The target was a DUF1090 family protein from Duganella lactea.

Target sequence: MKKYLMYLFLVASVAPGLAQAQSRREMCMEKCTAEPGMLNTARQQAHDAKLKQLQDQKAAATDPQVKKQLAEQEEAELEKYQTAVEKVCKHICSAFPQ

Starting nanobody, numbered sequentially along its chain: QVQLVESGGGSVQAGGSLRLSCAASGKISLFATVGWFRQAPGKEREGVAALKILSGATYYADSVKGRFTVSLDNAKNTVYLQMNSLKPEDTALYYCAASYRFGSSTLSPETYDYWGQGTQVTVSA

Folding the sequences together gives this model.
């Protein structure tokens, strides 16, 4: 009992920092999320245009409250796009083992 | 606007370790990629390490592989660079950078949209 508890603890402690082989699902996620425009070109273009619009408006604004509102809209657009990419890629990559 | 602030730099003897931190004013997990770059006097800025947020994949310059580790702590909204077995040639101003764009090179500075002011790392022989 005491000997096996020490083994369990030591094994858990050694795992961090070793180079790891990626699973097939992890490789799929890396490839899928690397170029999401290949999944949906129209969505990618709309996202890029919206971000540029918000960034340009924020750079031009002088009122701090307007700048803050534009920064919040930028964050919302980033979250929306990240969620969309994550959802699609997780669905596609669920075909591969972890 | 998103601000990135580096900390944890300093002076250390060769063979020592340092851990750099990058804190963001917005949610760092919303970026596609976060990376670490460095610039020594008289040299161009070079990529050191990068982390892709959605996949968890990490990338390293050949000169730092096996010595440096990039990681994310979402709860603290912070990216770390653990630097072990430091060498005098690691002496540089270290920058945190972030990109909201998915794709292309992870260690090329031109693909990053937001930059910190940098933290100095000095490694004496």

All structures and binding changes described here were computed predictions, not experimental observations.

## Trial 1: Ser55 and Phe102

Swapping the binder's serine 55 to asparagine and phenylalanine 102 to glutamine yielded a nanobody predicted to grip the target less firmly. Neither version had a reliable placement on the target, so contacts could not explain the effect of these CDR2 and CDR3 swaps. The starting sequence remained the working design.

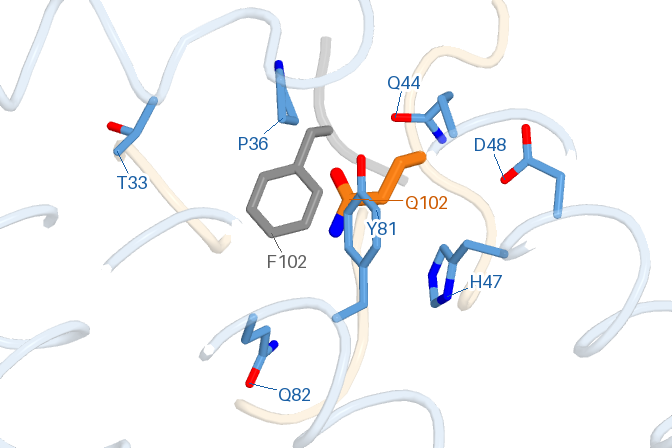
Phenylalanine 102 (gray, old) to glutamine (orange, new), with target residues including Pro36, Tyr81 and Gln82 (blue). These views use one predicted model apiece and draw its polar contacts as dashes; the discussion ignores those that don't recur across predictions.

## Trial 2: Leu54

When leucine 54 to tyrosine was modeled, the predicted complex was destabilized. The swap put a larger, aromatic side chain in CDR2, but the binding arrangement remained uncertain, and leucine stayed.

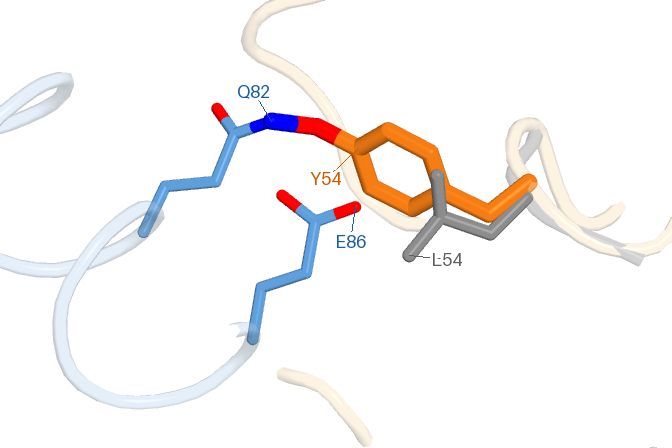
Leucine 54 to tyrosine near target Gln82 and Glu86, with the old binder superimposed on the new pose.

## Trial 3: Tyr114

Swapped into the working design, tyrosine 114 to aspartate impaired predicted binding. CDR3 traded a ring for a negative charge, with no dependable contacts to show why that mattered. The swap was dropped.

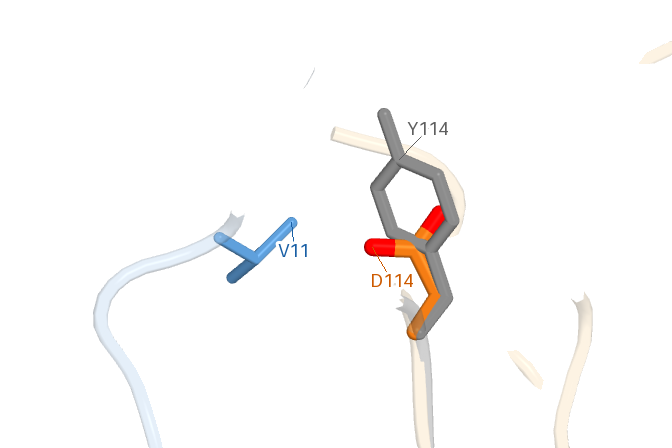
Tyrosine 114 to aspartate near target Val11, with the old binder superimposed on the new pose.

## Trial 4: Leu54

When leucine 54 to serine was introduced, computed binding was weakened. A small polar side chain thus also fell short of leucine, again without a trustworthy structure to interpret.

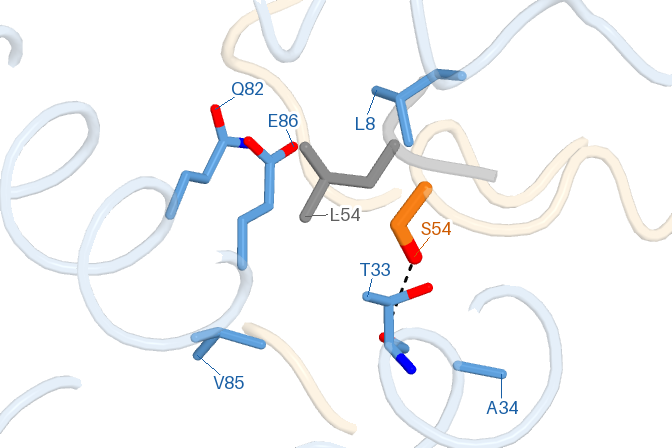
Leucine 54 to serine, with target Thr33, Gln82, Val85 and Glu86.

## Trial 5: Lys52 and Leu54

Following swaps of lysine 52 to isoleucine and leucine 54 to phenylalanine, the target was expected to be bound worse than by the working design. CDR2 lost a charge and gained a ring, but placement stayed unresolved and neither swap could be blamed alone. Both were discarded.

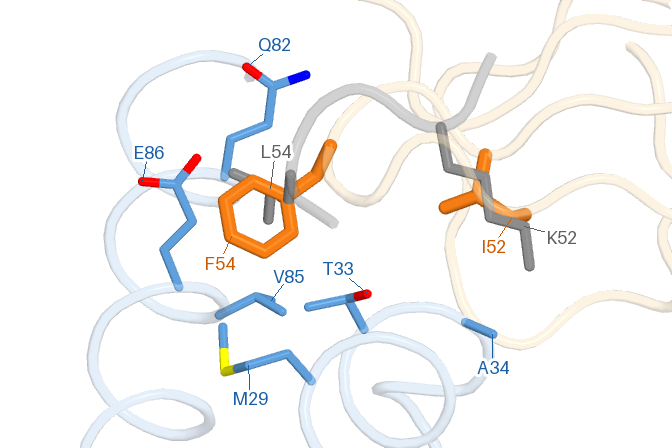
Lysine 52 to isoleucine and leucine 54 to phenylalanine, with target Thr33, Ala34 and Val85.

## Trial 6: Ser55 and Ser104

Together, serine 55 to glycine and serine 104 to glycine greatly strengthened the predicted interaction, and the binder now took a well-defined position on a largely helical surface. Gly55 in CDR2 only grazed target Glu30 and Thr33, while Gly104 in CDR3 made no consistent contact. Glycine's backbone freedom may have let the loops settle, although the two contributions were not separated. Both swaps entered the working design.

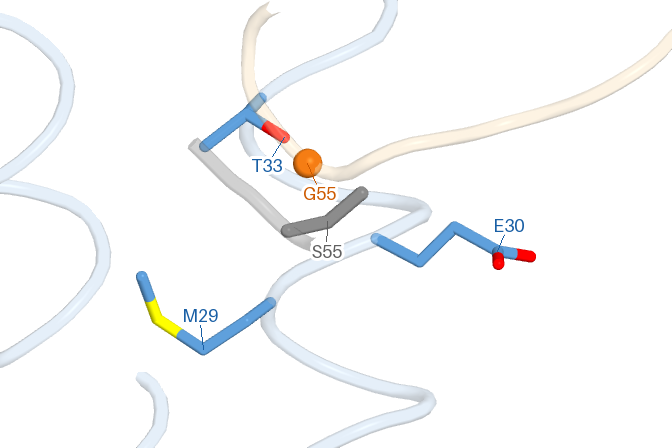
Serine 55 to glycine, with target Met29, Glu30 and Thr33.

## Trial 7: Leu30

Leucine 30 to valine yielded a binder predicted to grip far less firmly than the working design. In CDR1, Leu30 had rested against target Glu75, Leu78 and Glu79, with a backbone hydrogen bond to Gln82. The variant had no reliable placement, perhaps because the shorter, beta-branched valine fitted that helical face poorly. Leucine was kept.

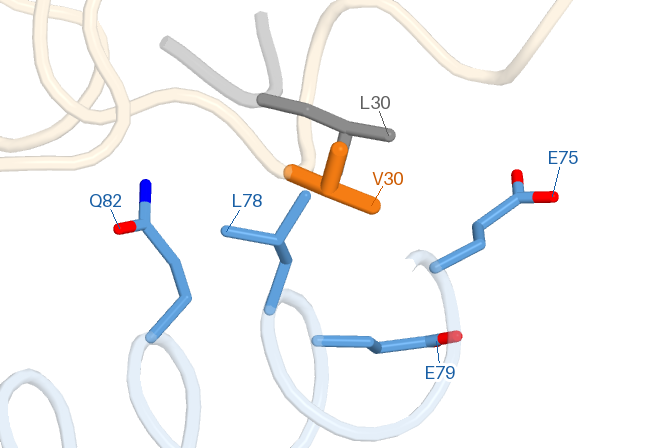
Leucine 30 to valine, with target Glu75, Leu78, Glu79 and Gln82.

## Trial 8: Leu54

When leucine 54 to serine was modeled with both glycines present, the predicted complex was strongly destabilized. Leu54 had nestled among target Thr33, Gln82, Val85 and Glu86 and made a backbone hydrogen bond to Thr33. Serine probably offered too little nonpolar surface for this site, and the binder lost its defined position. The swap was dropped.

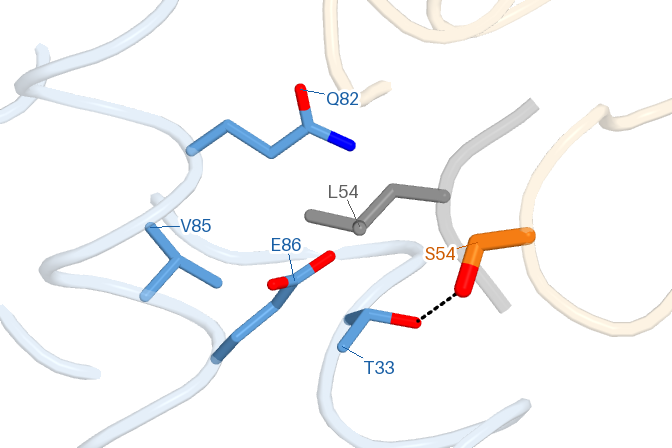
Leucine 54 to serine, with target Thr33, Gln82, Val85 and Glu86.

## Trial 9: Leu54

Swapped into the working design, leucine 54 to aspartate severely impaired predicted binding. Leucine's packing gave way to an uncertain arrangement. A carboxylate would plausibly be costly to bury against target Val85 and be repelled by Glu86. Leucine stayed.

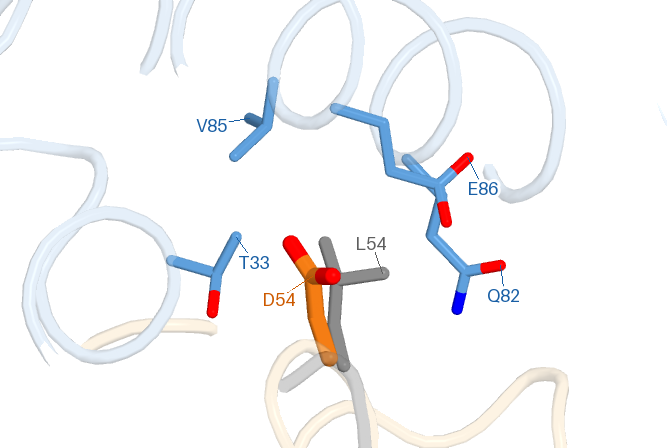
Leucine 54 to aspartate, superimposed on the earlier pose, with target Thr33, Gln82, Val85 and Glu86.

## Trial 10: Tyr100

When tyrosine 100 to serine was introduced, computed binding was greatly weakened. Tyr100 in CDR3 had lain against target Leu78. With serine the binder shifted, and the new residue touched and hydrogen-bonded to target His47 while making a backbone hydrogen bond to Gln82. Binder Phe102 also gained packing against target Thr33, Gln82 and Val85.

However, binder Ser29 and Lys52 lost their hydrogen bonds to target Gln82 and Ala34, respectively, and binder Leu54 no longer packed against Gln82. The new contacts apparently did not repay those losses, and tyrosine was retained.

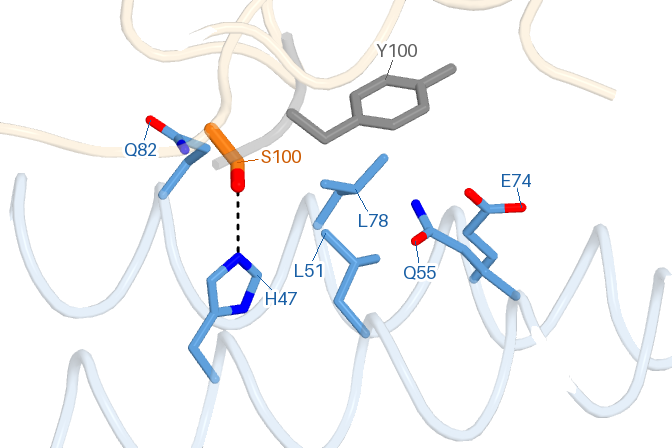
Tyrosine 100 to serine, with target His47, Leu78 and Gln82.

## Trial 11: Ser29

Following the swap of serine 29 to arginine, the target was expected to be bound better. This CDR1 position kept its backbone hydrogen bond to target Gln82 and added a salt bridge to Glu79. The long, positive side chain probably helped by reaching an acidic partner that serine had left unused. Arg29 joined the working design.

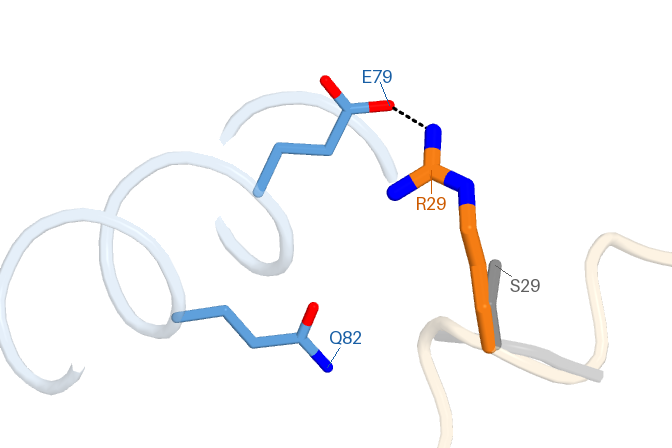
Serine 29 to arginine, with target Glu79 and Gln82.

## Trial 12: Phe102

The effect of phenylalanine 102 to tyrosine was to strengthen the predicted interaction. Either ring sat against target Pro36 and Tyr81, and the added hydroxyl showed no new hydrogen bond to the target. Binder Leu30 even lost its backbone hydrogen bond to target Gln82, so the contacts did not explain the gain. Tyr102 was carried forward.

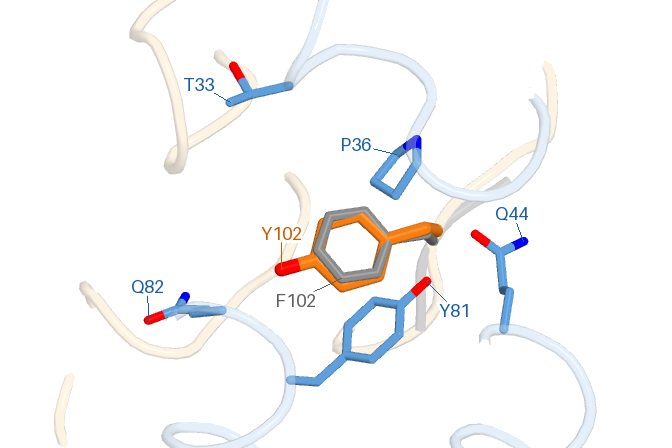
Phenylalanine 102 to tyrosine, with target Pro36 and Tyr81.

## Trial 13: Lys52 and Gly55

Lysine 52 to asparagine with glycine 55 to alanine yielded a binder predicted to grip less firmly. Lys52 had leaned on target Ala34, hydrogen-bonded to its backbone and formed a salt bridge with Glu35. Asn52 instead hydrogen-bonded to target Thr33, while Ala55 pressed against Glu30.

Elsewhere, binder Tyr59 gained a hydrogen bond to target Glu30 and Tyr102 reached target Val85, but Leu54 lost its backbone bond to target Thr33. Losing the charge pair may have mattered, though neither swap was tested alone. Neither was kept.

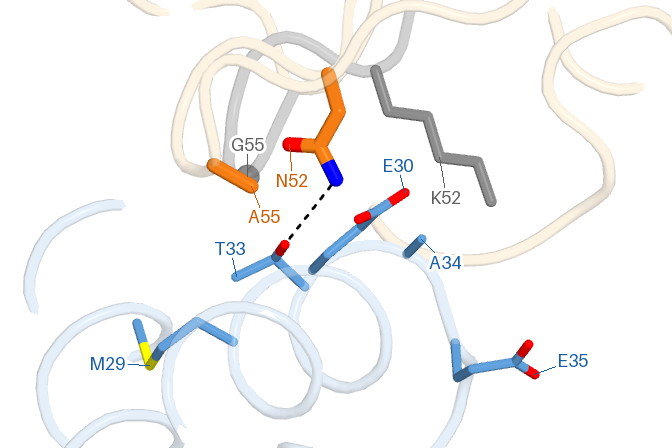
Lysine 52 to asparagine and glycine 55 to alanine, with target Glu30, Thr33, Ala34 and Glu35.

## Trial 14: Arg29

When arginine 29 to proline was modeled, the predicted complex was sharply destabilized and no longer had a clear arrangement. Proline could not reproduce the salt bridge to target Glu79. Since serine had supported a defined complex without that bridge, proline's rigid ring probably also disturbed the loop or its backbone bond to target Gln82. Arginine stayed.

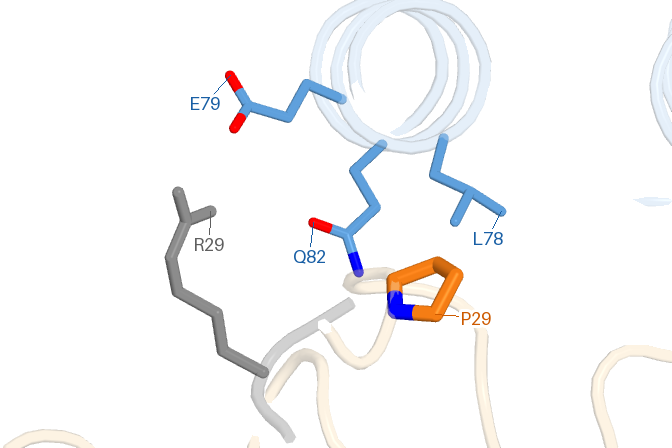
Arginine 29 to proline, superimposed on the earlier pose, with target Leu78, Glu79 and Gln82.

## Trial 15: Leu54

Swapped into the working design, leucine 54 to isoleucine greatly impaired predicted binding. Isoleucine preserved the backbone bond to target Thr33 and the packing against Thr33, Gln82 and Glu86, but missed Val85. Binder Leu30 meanwhile regained its backbone bond to target Gln82. Shape seemed to matter beyond hydrophobicity, although these modest changes only partly explained so large a loss. Leucine was retained.

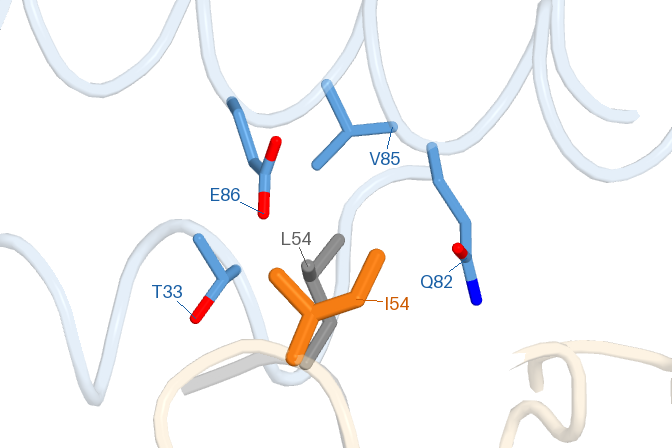
Leucine 54 to isoleucine, with target Thr33, Gln82, Val85 and Glu86.

## Trial 16: Ala57

When alanine 57 to glycine was introduced, computed binding was left essentially unchanged. The CDR2 alanine had rested on target Glu30, which glycine merely brushed, suggesting that the methyl group contributed little. The working design kept alanine.

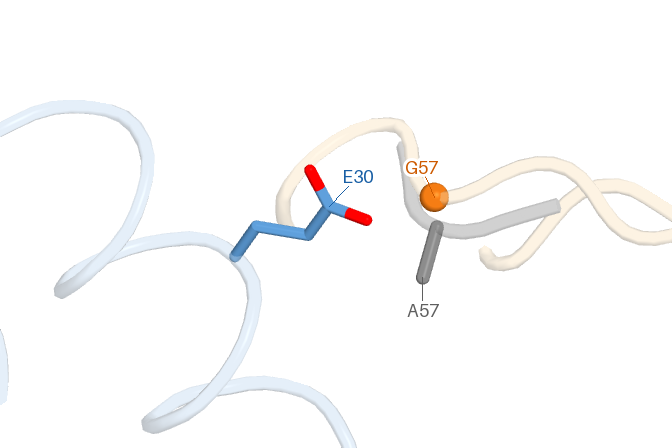
Alanine 57 to glycine, with target Glu30.

## Trial 17: Arg29 and Leu30

Following swaps of arginine 29 to glutamine and leucine 30 to isoleucine, the target was expected to be bound far worse. The binder had no dependable placement. Glutamine lacked the charge that had paired with target Glu79, and isoleucine, like valine, put a beta branch where leucine had met Glu75, Leu78 and Glu79. Either or both could have been responsible, and both were dropped.

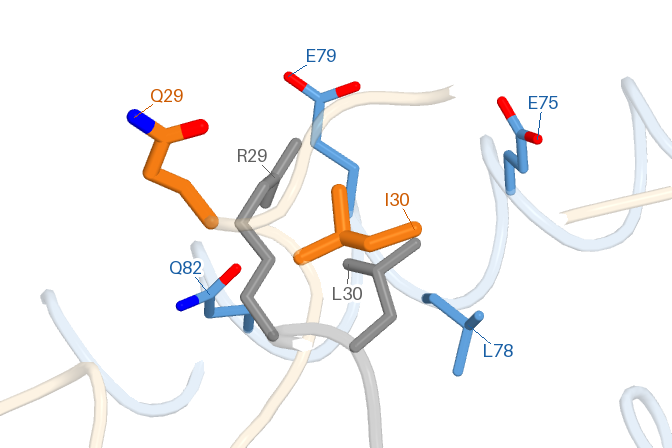
Arginine 29 to glutamine and leucine 30 to isoleucine, with target Glu75, Leu78, Glu79 and Gln82.

## The final design

The best design came from trial 12 and was predicted to bind far better than the start. It combined serine 29 to arginine, serine 55 to glycine, phenylalanine 102 to tyrosine and serine 104 to glycine.

Final sequence: QVQLVESGGGSVQAGGSLRLSCAASGKIRLFATVGWFRQAPGKEREGVAALKILGGATYYADSVKGRFTVSLDNAKNTVYLQMNSLKPEDTALYYCAASYRYGGSTLSPETYDYWGQGTQVTVSA

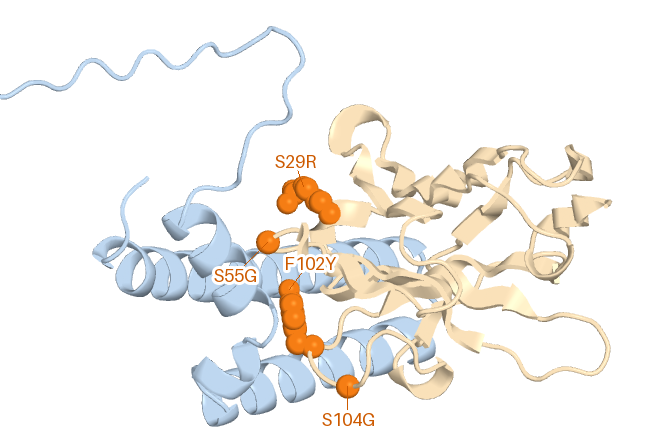
The final complex, with the target pale blue, the binder pale orange and side chains that differ from the start as orange spheres.

The predictions favored a binder that met the target's glutamates with long, positive side chains: Lys27 at target Glu75 and Glu79, Arg29 at Glu79, and Lys52 at Glu35. Of these, only Arg29 was tested in isolation. They also favored leucine at binder position 30, against target Leu78 and its neighbors, and at 54, among Thr33, Gln82, Val85 and Glu86. Tyrosine was preferred at 100, against target Leu78, and at 102, against Pro36 and Tyr81. Glycines at 55 and 104 were favored as a pair, while 57 accepted alanine or glycine.

The predictions disfavored proline at 29, valine at 30, serine at 100, and the paired swaps that removed the charge at 29 or 52. Every replacement tried at 54 fared worse, whether aromatic, polar, acidic or simply branched differently.